# Designing a nanobody against SarZ

The target is SarZ, a helix-turn-helix transcriptional regulator from Bacilli.

Target sequence: MTLANQLCFSVYHASRLFIKFYQQALQPFALTYPQYLVLLALWEEDRQPLHALGEQLDFGSNTLTPLLKRMENKGWLTRQLGSSDHRQLIIQLTEKGRASKTAIFQAIRLCVTQQNIDPERYQSTLKQNHELIATLEKMLD

Starting nanobody sequence: QVQLQESGGGLVQAGGSLRLSCAASGSSISKYLMTWYRQAPGKQREWVATMAPDGIKIYASSVEGRFTLSRDNAKNTVYLQMNSLKPEDTAVYYCNLDTRKAQYWGQGTQVTVSS

Structure prediction before any mutation:
């Protein structure tokens, strides 16, 4: 197995384990991992057009539209036609969505603390992962 | 089958208190997200408060400091203690249980706050 294949499989496996970890931490809020990613994006910048949110999260419209509909039905966000562009849906957090940010982050942090993750090792791994992403993006140009 | 029954609504003067109950059957309230909503005539349903299975409680800004969530797992019941009630709190109050795959609603209980 080539060095590139070993790294690829390692990153793939880590990604799947992260998703499982977050699913456990998010279960009390009845959220899936993709739904949490939508909330993360909106907590950073609320009131985004649907297409901008899809680009930010690398979701196709066929995936994002039904996911947002379910989140709206559960009271996390609203989908509203834009005031200046009636063809564009604007995605906005509800009060429930805004008010839940701290509680959700606390639940994830407590889950991390229970796993005894070393903060310094965590930061080092994050830096290395960012450098890998930048390298891979450059290679795909 | 999951069923929810709200109770404890009624008529109360401004500044008064009521305690709403939401009794569940067919599922344990300790496993799922429990939420109170309210709806006044002609208005959209409004989020009031949410209790997570781990006991974390989240309140709408309009009720924070006045309303308190609690639960009794032995009775499979969630409570909403409503203090310092105002006429704008007048609404039908609904209990919601969310299992990730489905939501369940009670029939609602009327709260009327007179000035």
């Amino acid at each position: 197995m080539t060095l590139a294949n070993q790294l690829c499989f390692s990153v793939y496996h880590a990604s799947r384990l992260f998703i499982k970890f977050y699913q456990q931490a998010l279960q009390p809020f009845a959220l899936t991992y993709p739904q949490y990613l939508v909330l993360l994006a909106l907590w950073e910048e609320d009131r985004q057009p649907l297409h901008a949110l899809g680009e930010q999260l690398d979701f196709g419209s066929n995936t994002l539209t039904p996911l947002l509909k379910r989140m709206e039905n559960k009271g996390w966000l609203t989908r509203q036609l834009g005031s200046s562009d009636h063809r564009q849906l604007i995605i906005q957090l509800t009060e429930k969505g805004r008010a839940s940010k701290t509680a959700i982050f606390q639940a994830i942090r407590l889950c991390v603390t229970q796993q005894n993750i070393d903060p310094e090792r965590y930061q080092s791994t994050l830096k290395q992962n960012h450098e890998l992403i930048a390298t891979l993006e450059k290679m795909l140009d | 089958q999951v069923q929810l029954q709200e109770s404890g609504g009624g008529l109360v003067q401004a500044g008064g208190s009521l305690r709403l109950s939401c009794a569940a059957s067919g599922s344990s309230i300790s496993k799922y997200l429990m939420t109170w909503y309210r709806q006044a005539p002609g208005k959209q349903r409004e989020w009031v408060a949410t209790m997570a299975p781990d006991g974390i409680k989240i309140y709408a800004s309009s009720v924070e400091g006045r309303f308190t969530l609690s639960r009794d797992n032995a009775k499979n019941t969630v409570y909403l203690q409503m203090n310092s009630l105002k006429p704008e709190d007048t609404a039908v109050y609904y209990c919601n249980l969310d299992t990730r795959k489905a939501q369940y609603w009670g029939q609602g209980t009327q709260v009327t706050v007179s000035s």

The site on SarZ comprises Q23, Q27, P28, F29, N73, K74, E95, K96, A99, S100, A103 and A107 in helices, with A30, T32, G75 and W76 in loops. All structures and effects on binding here are computed predictions, not laboratory measurements.

Each mutant is compared with the parent sequence, the best design so far. Substituted positions always belong to the binder.

## T to K at position 35, D to N at 98, R to Y at 100

Problem: Binder T35 grazes target K96. In the binder's CDR3 loop, D98 forms a salt bridge with target K74, while R100 lies against target Q27 and A30. Are these substitutions predicted to weaken binding?

Solution: Yes, greatly, and no reliable bound pose emerges. Losing the salt bridge is a plausible cause, though the three changes cannot be separated.

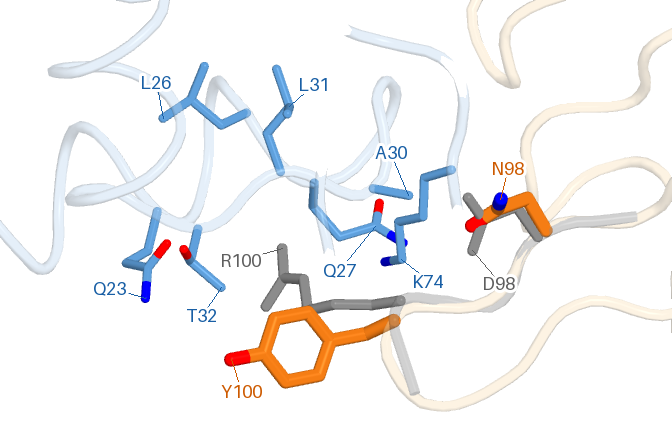
R to Y at 100 and D to N at 98, overlaid on the parent pose near target Q27, A30 and K74, with old side chains gray, new ones orange and target residues blue. Throughout, dashed lines are the polar contacts of just the one model drawn; the description keeps to bonds found in a majority of the models.

## T to S at position 35, D to Q at 98, R to K at 100

Problem: The same binder residues, near target K96, K74 and Q27, now receive closer chemical relatives. Is this mutant expected to be a stronger binder?

Solution: No, it is predicted to be far weaker, with no dependable pose. Keeping a positive charge at 100 is not enough, and the missing acid at 98 is again a suspect.

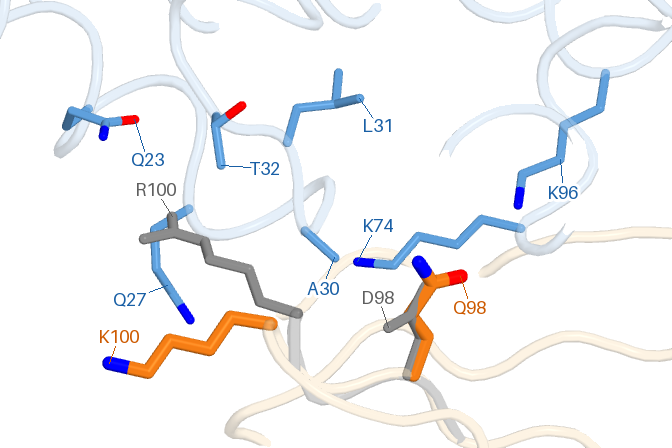
R to K at 100 and D to Q at 98, overlaid on the parent pose near target A30, K74 and K96.

## I to V at position 56, D to S at 98

Problem: Binder I56 only brushes target A103, while binder D98 contacts target A30 and K74. Predict the direction in which these substitutions shift affinity.

Solution: Downward; predicted affinity drops sharply, and the binder's placement becomes uncertain. Removing the charge facing target K74 seems a likelier cause than trimming a peripheral side chain.

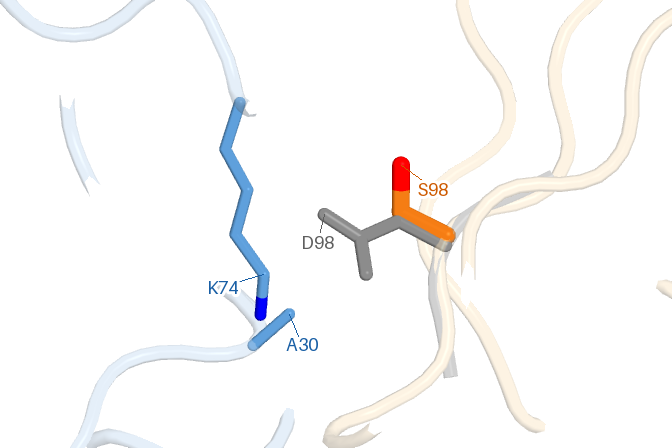
D to S at 98, overlaid on the parent pose beside target A30 and K74.

## R to E at position 100, Q to K at 103

Problem: Binder R100 has a backbone hydrogen bond to target K74. Binder Q103 rests against that lysine and bonds to the backbone of target N73. Do these substitutions weaken the modelled interaction?

Solution: Yes, severely, leaving no credible pose. A lysine at 103 might repel target K74, but the charge reversal at 100 could also contribute.

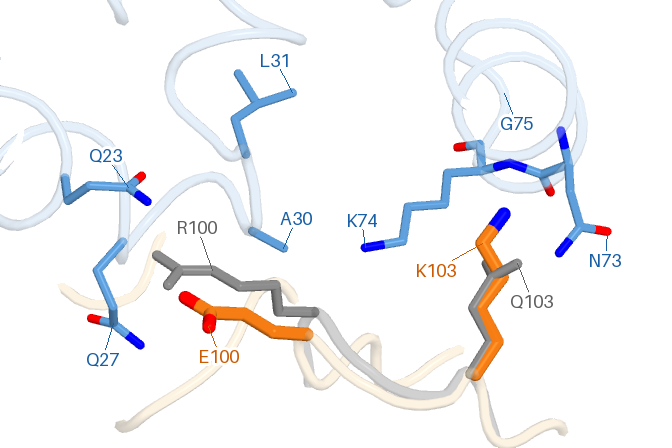
R to E at 100 and Q to K at 103, overlaid on the parent pose near target Q27, N73 and K74.

## I to R at position 58

Problem: Binder I58, in CDR2, sits against target A99, S100 and A103. Would this mutant be expected to bind less well than the parent sequence?

Solution: Yes, much less well, and the prediction finds no convincing pose. These small helical residues probably suit a compact hydrophobic partner and offer little to a long, charged arginine.

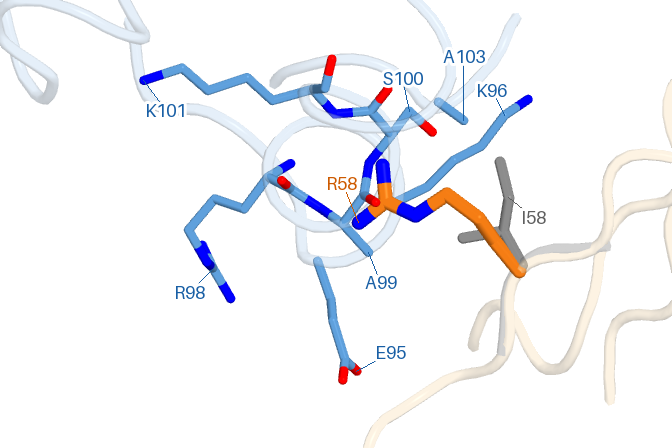
I to R at 58, overlaid on the parent pose against target A99, S100 and A103.

## P to E at position 53

Problem: Binder P53, also in CDR2, rests on target P28. Is this mutant predicted to bind more tightly than the parent sequence?

Solution: Yes, and it becomes the parent sequence. Binder E53 keeps the contact and adds a backbone-to-backbone hydrogen bond with target P28. Proline lacks an amide hydrogen, so its removal may matter more than the new charge. Binder A52 gains contact with target P28 and F29, and binder L33 with target A30, although CDR3 gives up some contacts.

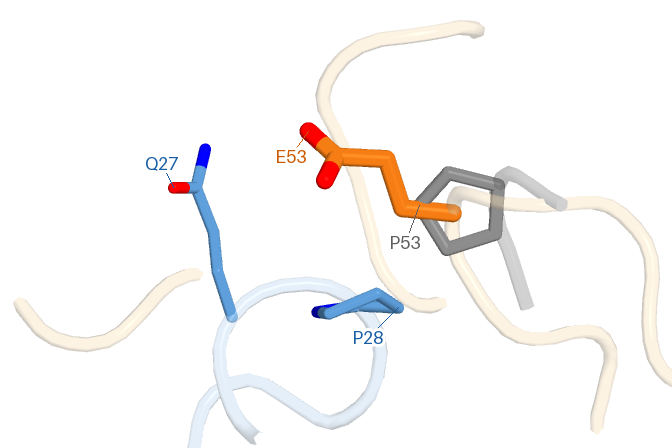
P to E at 53 beside target Q27 and P28.

## D to T at position 54, I to E at 58, R to S at 100

Problem: Binder D54 touches target P28, binder I58 covers the patch around target A99, and binder R100 now bonds to the backbones of target Q23 and L31. Do these substitutions weaken predicted binding?

Solution: Yes, greatly, with no trustworthy pose. The changes are confounded, but the result fits the idea that position 58 dislikes charge of either sign.

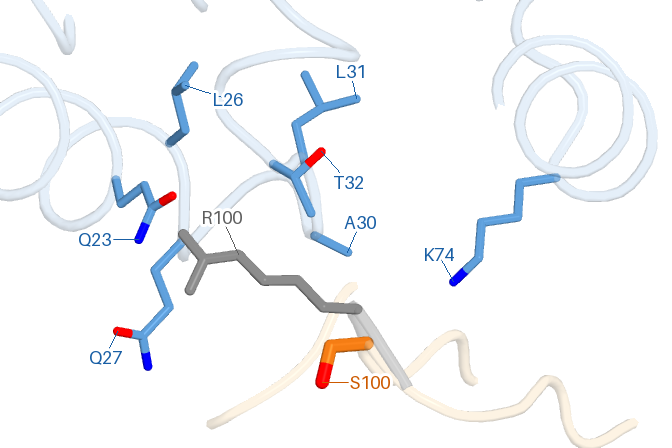
R to S at 100, overlaid on the parent pose near target Q23, L31 and T32.

## E to S at position 53, D to E at 98, K to D at 101

Problem: Binder E53 bonds to target P28. Binder D98 pairs with target K74, which binder K101 scarcely reaches. Is this mutant modelled as a stronger binder?

Solution: Yes, and all three substitutions enter the parent sequence. Binder S53 keeps the backbone bond, while the longer E98 forms salt bridges with both target K74 and K96. Binder K31 gains a backbone hydrogen bond to target Q27. Greater reach at 98 and less positive charge near the target's lysines may both help, though neither is tested alone.

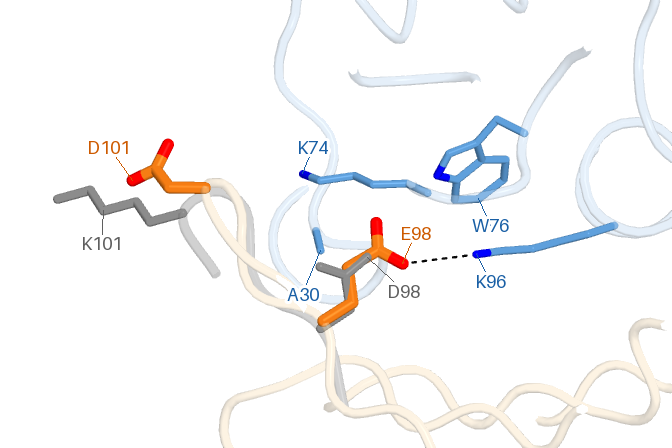
D to E at 98 and K to D at 101 near target K74, W76 and K96.

## D to Y at position 54, R to F at 100

Problem: Binder D54 contacts target P28, and binder R100 now lies against target T32 with a backbone bond to target K74. Which way do these substitutions shift affinity?

Solution: Downward; predicted affinity drops. Binder Y54 still touches target P28. Binder F100 keeps the backbone bond but trades target T32 for Q27, A30 and L31. These contacts do not clearly explain the loss.

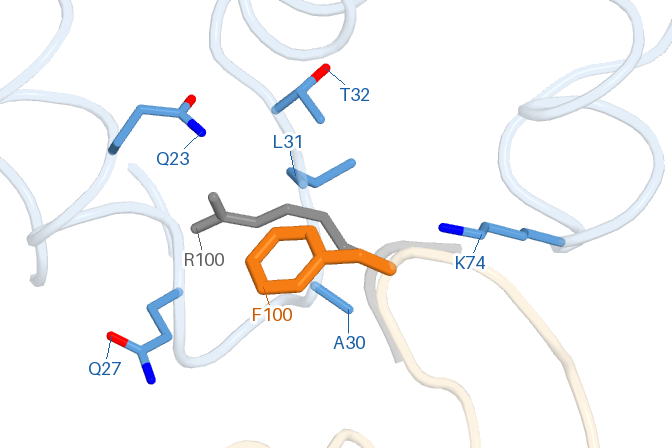
R to F at 100 among target Q27, A30, L31 and T32.

## L to Y at position 33, A to L at 52, S to F at 53

Problem: Binder L33, A52 and S53 together cover target P28, F29 and A30. Does enlarging all three weaken the computed interaction?

Solution: Yes, drastically, and no clear pose remains. Crowding along this closely fitted stretch is a reasonable guess, though no single substitution can be blamed.

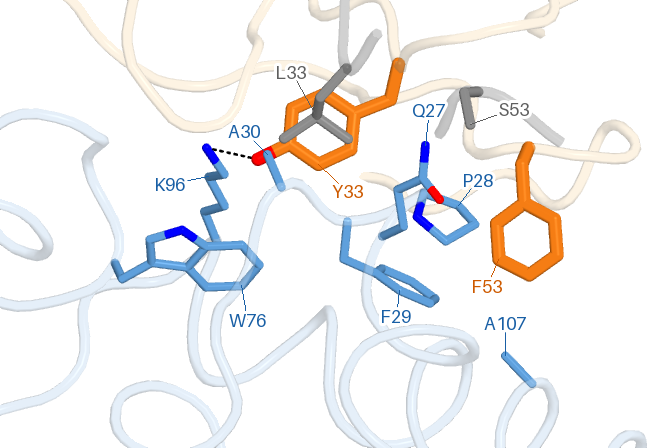
L to Y at 33 and S to F at 53 around target P28, F29 and A30.

## R to M at position 100

Problem: Binder R100 contacts target T32 and bonds through its backbone to target K74. Would this mutant bind less well than the parent sequence?

Solution: No, it is predicted to bind about as well, and the parent sequence stays. Binder M100 preserves both contacts, touches target A30 and adds a backbone bond to target R70. Arginine's charge appears dispensable when another long, flexible side chain takes its place.

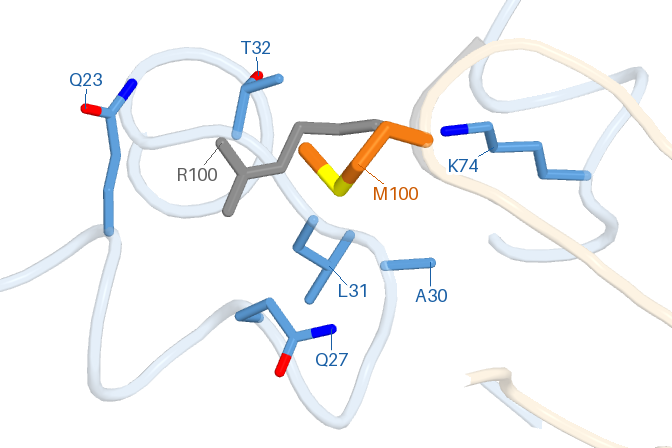
R to M at 100 near target A30, T32 and K74.

## L to W at position 33, R to N at 100

Problem: Binder L33, in CDR1, sits on target F29 and A30, while binder R100 meets target T32 and K74. Does this mutant bind more tightly than the parent sequence?

Solution: No; predicted binding is far weaker. Binder W33 reaches target P28, F29, W76 and K96, but binder N100 hardly meets the target, and binder E98 and Q103 lose packing. The bulky ring may displace CDR3, or asparagine may be too short.

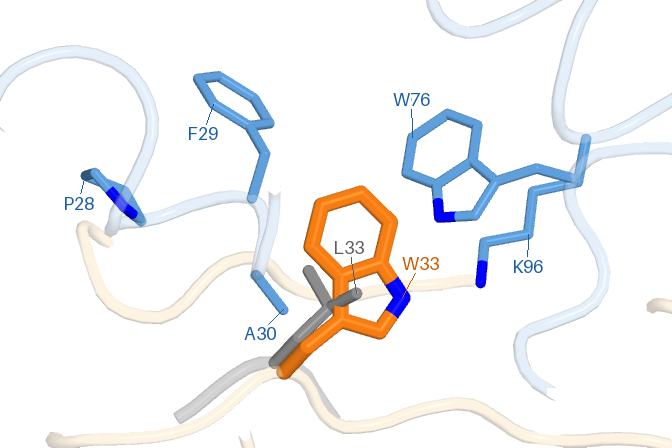
L to W at 33 among target P28, F29, W76 and K96.

## S to Y at position 53

Problem: Binder S53 shares a backbone hydrogen bond with target P28. Is tyrosine expected to weaken binding?

Solution: Yes, it is. Binder Y53 retains the bond and leans on target Q27 and P28, but binder K31 loses its bond to target Q27. The ring's added contact apparently fails to repay the disturbance nearby.

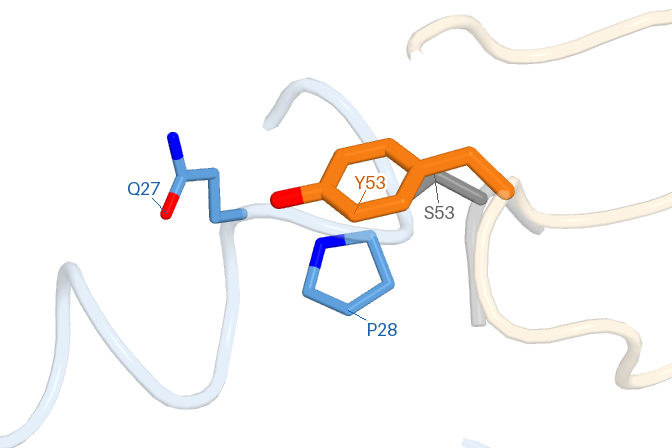
S to Y at 53 beside target Q27 and P28.

## S to I at position 53, E to Q at 98, T to Y at 99

Problem: Binder S53 bonds to target P28, binder E98 pairs with target K74 and K96, and binder T99 has a backbone bond to target K74. Predict the direction in which affinity shifts.

Solution: Neither direction; predicted affinity is about unchanged, so the parent sequence stays. Binder I53 keeps its backbone bond, Y99 makes no steady contact, and K31 loses its bond. Binder Q98 bonds to the backbone of target K74, while binder D101 gains salt bridges with target R70 and K74. That acid may compensate, an option that the earlier mutants with a neutral residue at 98 lack.

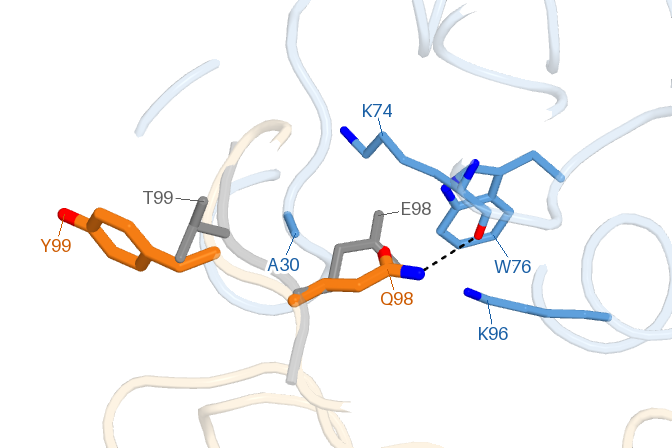
E to Q at 98 and T to Y at 99 near target K74 and K96.

## R to Y at position 100, Q to W at 103

Problem: Binder R100 has its backbone bond to target K74, and binder Q103 bonds to the backbone of target N73. Do these substitutions weaken the modelled interaction?

Solution: Yes, they do. Binder Y100 touches target Q27 and A30 through T32, and binder W103 lies on target N73 and K74, but both hydrogen bonds disappear. Aromatic contact seems a poor exchange for them.

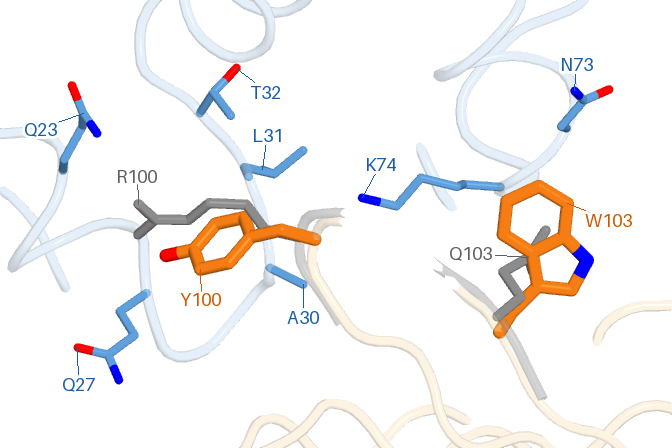
R to Y at 100 and Q to W at 103 near target T32, N73 and K74.

## E to Y at position 98

Problem: Binder E98 touches target A30 and bridges target K74 and K96. Would this mutant be predicted to bind less well than the parent sequence?

Solution: Yes, far less well, with no reliable pose. Binder D101 does not rescue it, which suggests that tyrosine's bulk adds to the cost of losing the charge.

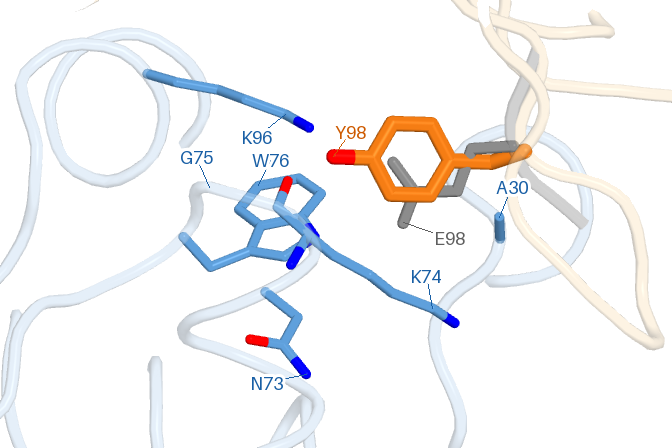
E to Y at 98, overlaid on the parent pose near target K74, W76 and K96.

## L to F at position 33, D to K at 54

Problem: Binder L33 covers target F29 and A30, and binder D54 touches target P28. Does this mutant bind more tightly than the parent sequence?

Solution: No; computed binding is much weaker, and the pose is unresolved. Every mutant with an aromatic residue at 33 fares badly, hinting at limited room, although each carries other substitutions.

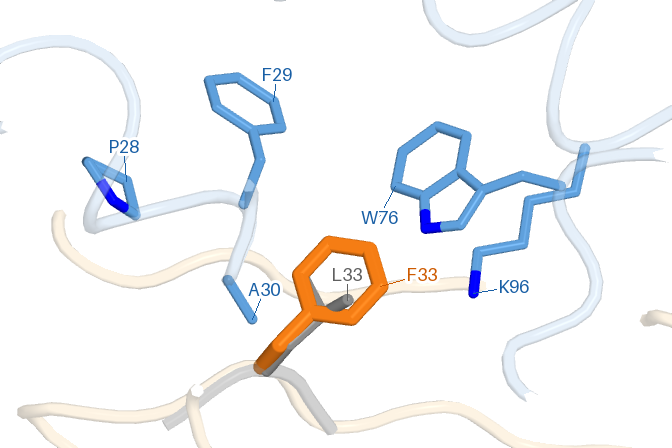
L to F at 33 near target F29, A30 and W76.

## D to N at position 54, I to A at 56

Problem: Binder D54 rests on target P28, while binder I56 skims target F29 and A103. Do these substitutions weaken binding?

Solution: No, they are predicted to strengthen it, and both are kept. Binder N54 and A56 make essentially the same contacts as their predecessors, so the contacts leave the gain unexplained.

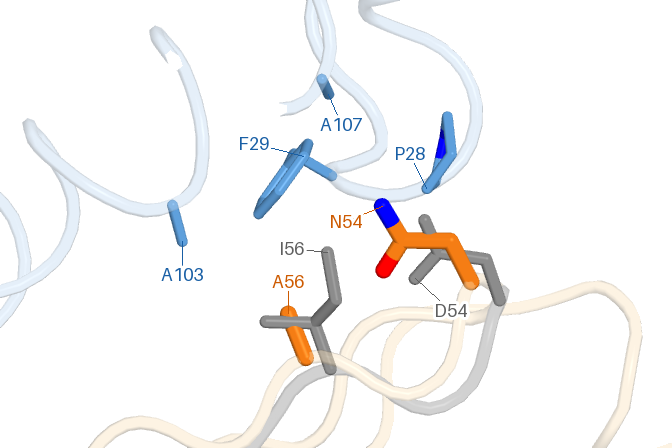
D to N at 54 and I to A at 56 near target P28, F29 and A103.

## The final design

This last mutant is the best overall, with a confidently modelled interface and far better predicted binding than the start. It carries P to S at position 53, D to N at 54, I to A at 56, D to E at 98 and K to D at 101.

Final sequence: QVQLQESGGGLVQAGGSLRLSCAASGSSISKYLMTWYRQAPGKQREWVATMASNGAKIYASSVEGRFTLSRDNAKNTVYLQMNSLKPEDTAVYYCNLETRDAQYWGQGTQVTVSS

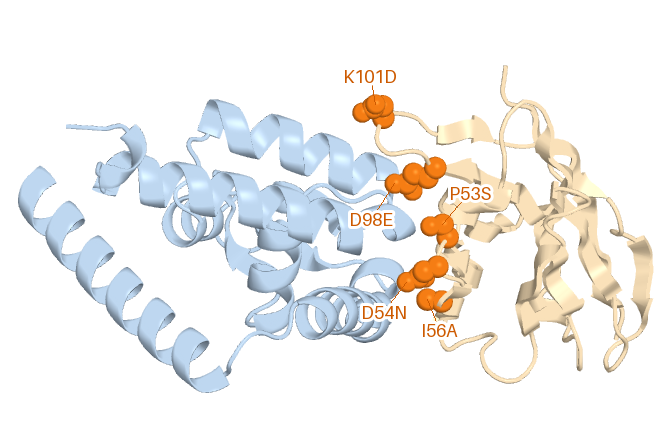
The final complex, with the target pale blue, the binder pale orange and side chains that differ from the start as orange spheres.

## What SarZ wants from a binder

The predictions favor an acid facing the target's lysines. Binder E98 reaches both target K74 and K96, with binder D101 as a possible backup. Nearby, they favor a hydrogen-bonding glutamine at position 103 and a long, flexible arginine or methionine at 100.

Along target Q27 to A30, they favor backbone hydrogen bonds from binder K31 and S53, with modest side chains at binder L33, A52, N54 and the peripheral A56. On the helix bearing target E95 to A103, the binder's hydrophobic I58 appears important. Binder framework residues W47 and S61 also contact that helix, though no mutant tests them.

The predictions discourage proline or tyrosine at 53, charge at 58, tyrosine at 98, and removing the acid at 98 without another nearby. Aromatic residues at 33, 100 and 103 also look unfavorable, but that evidence comes only from combined substitutions.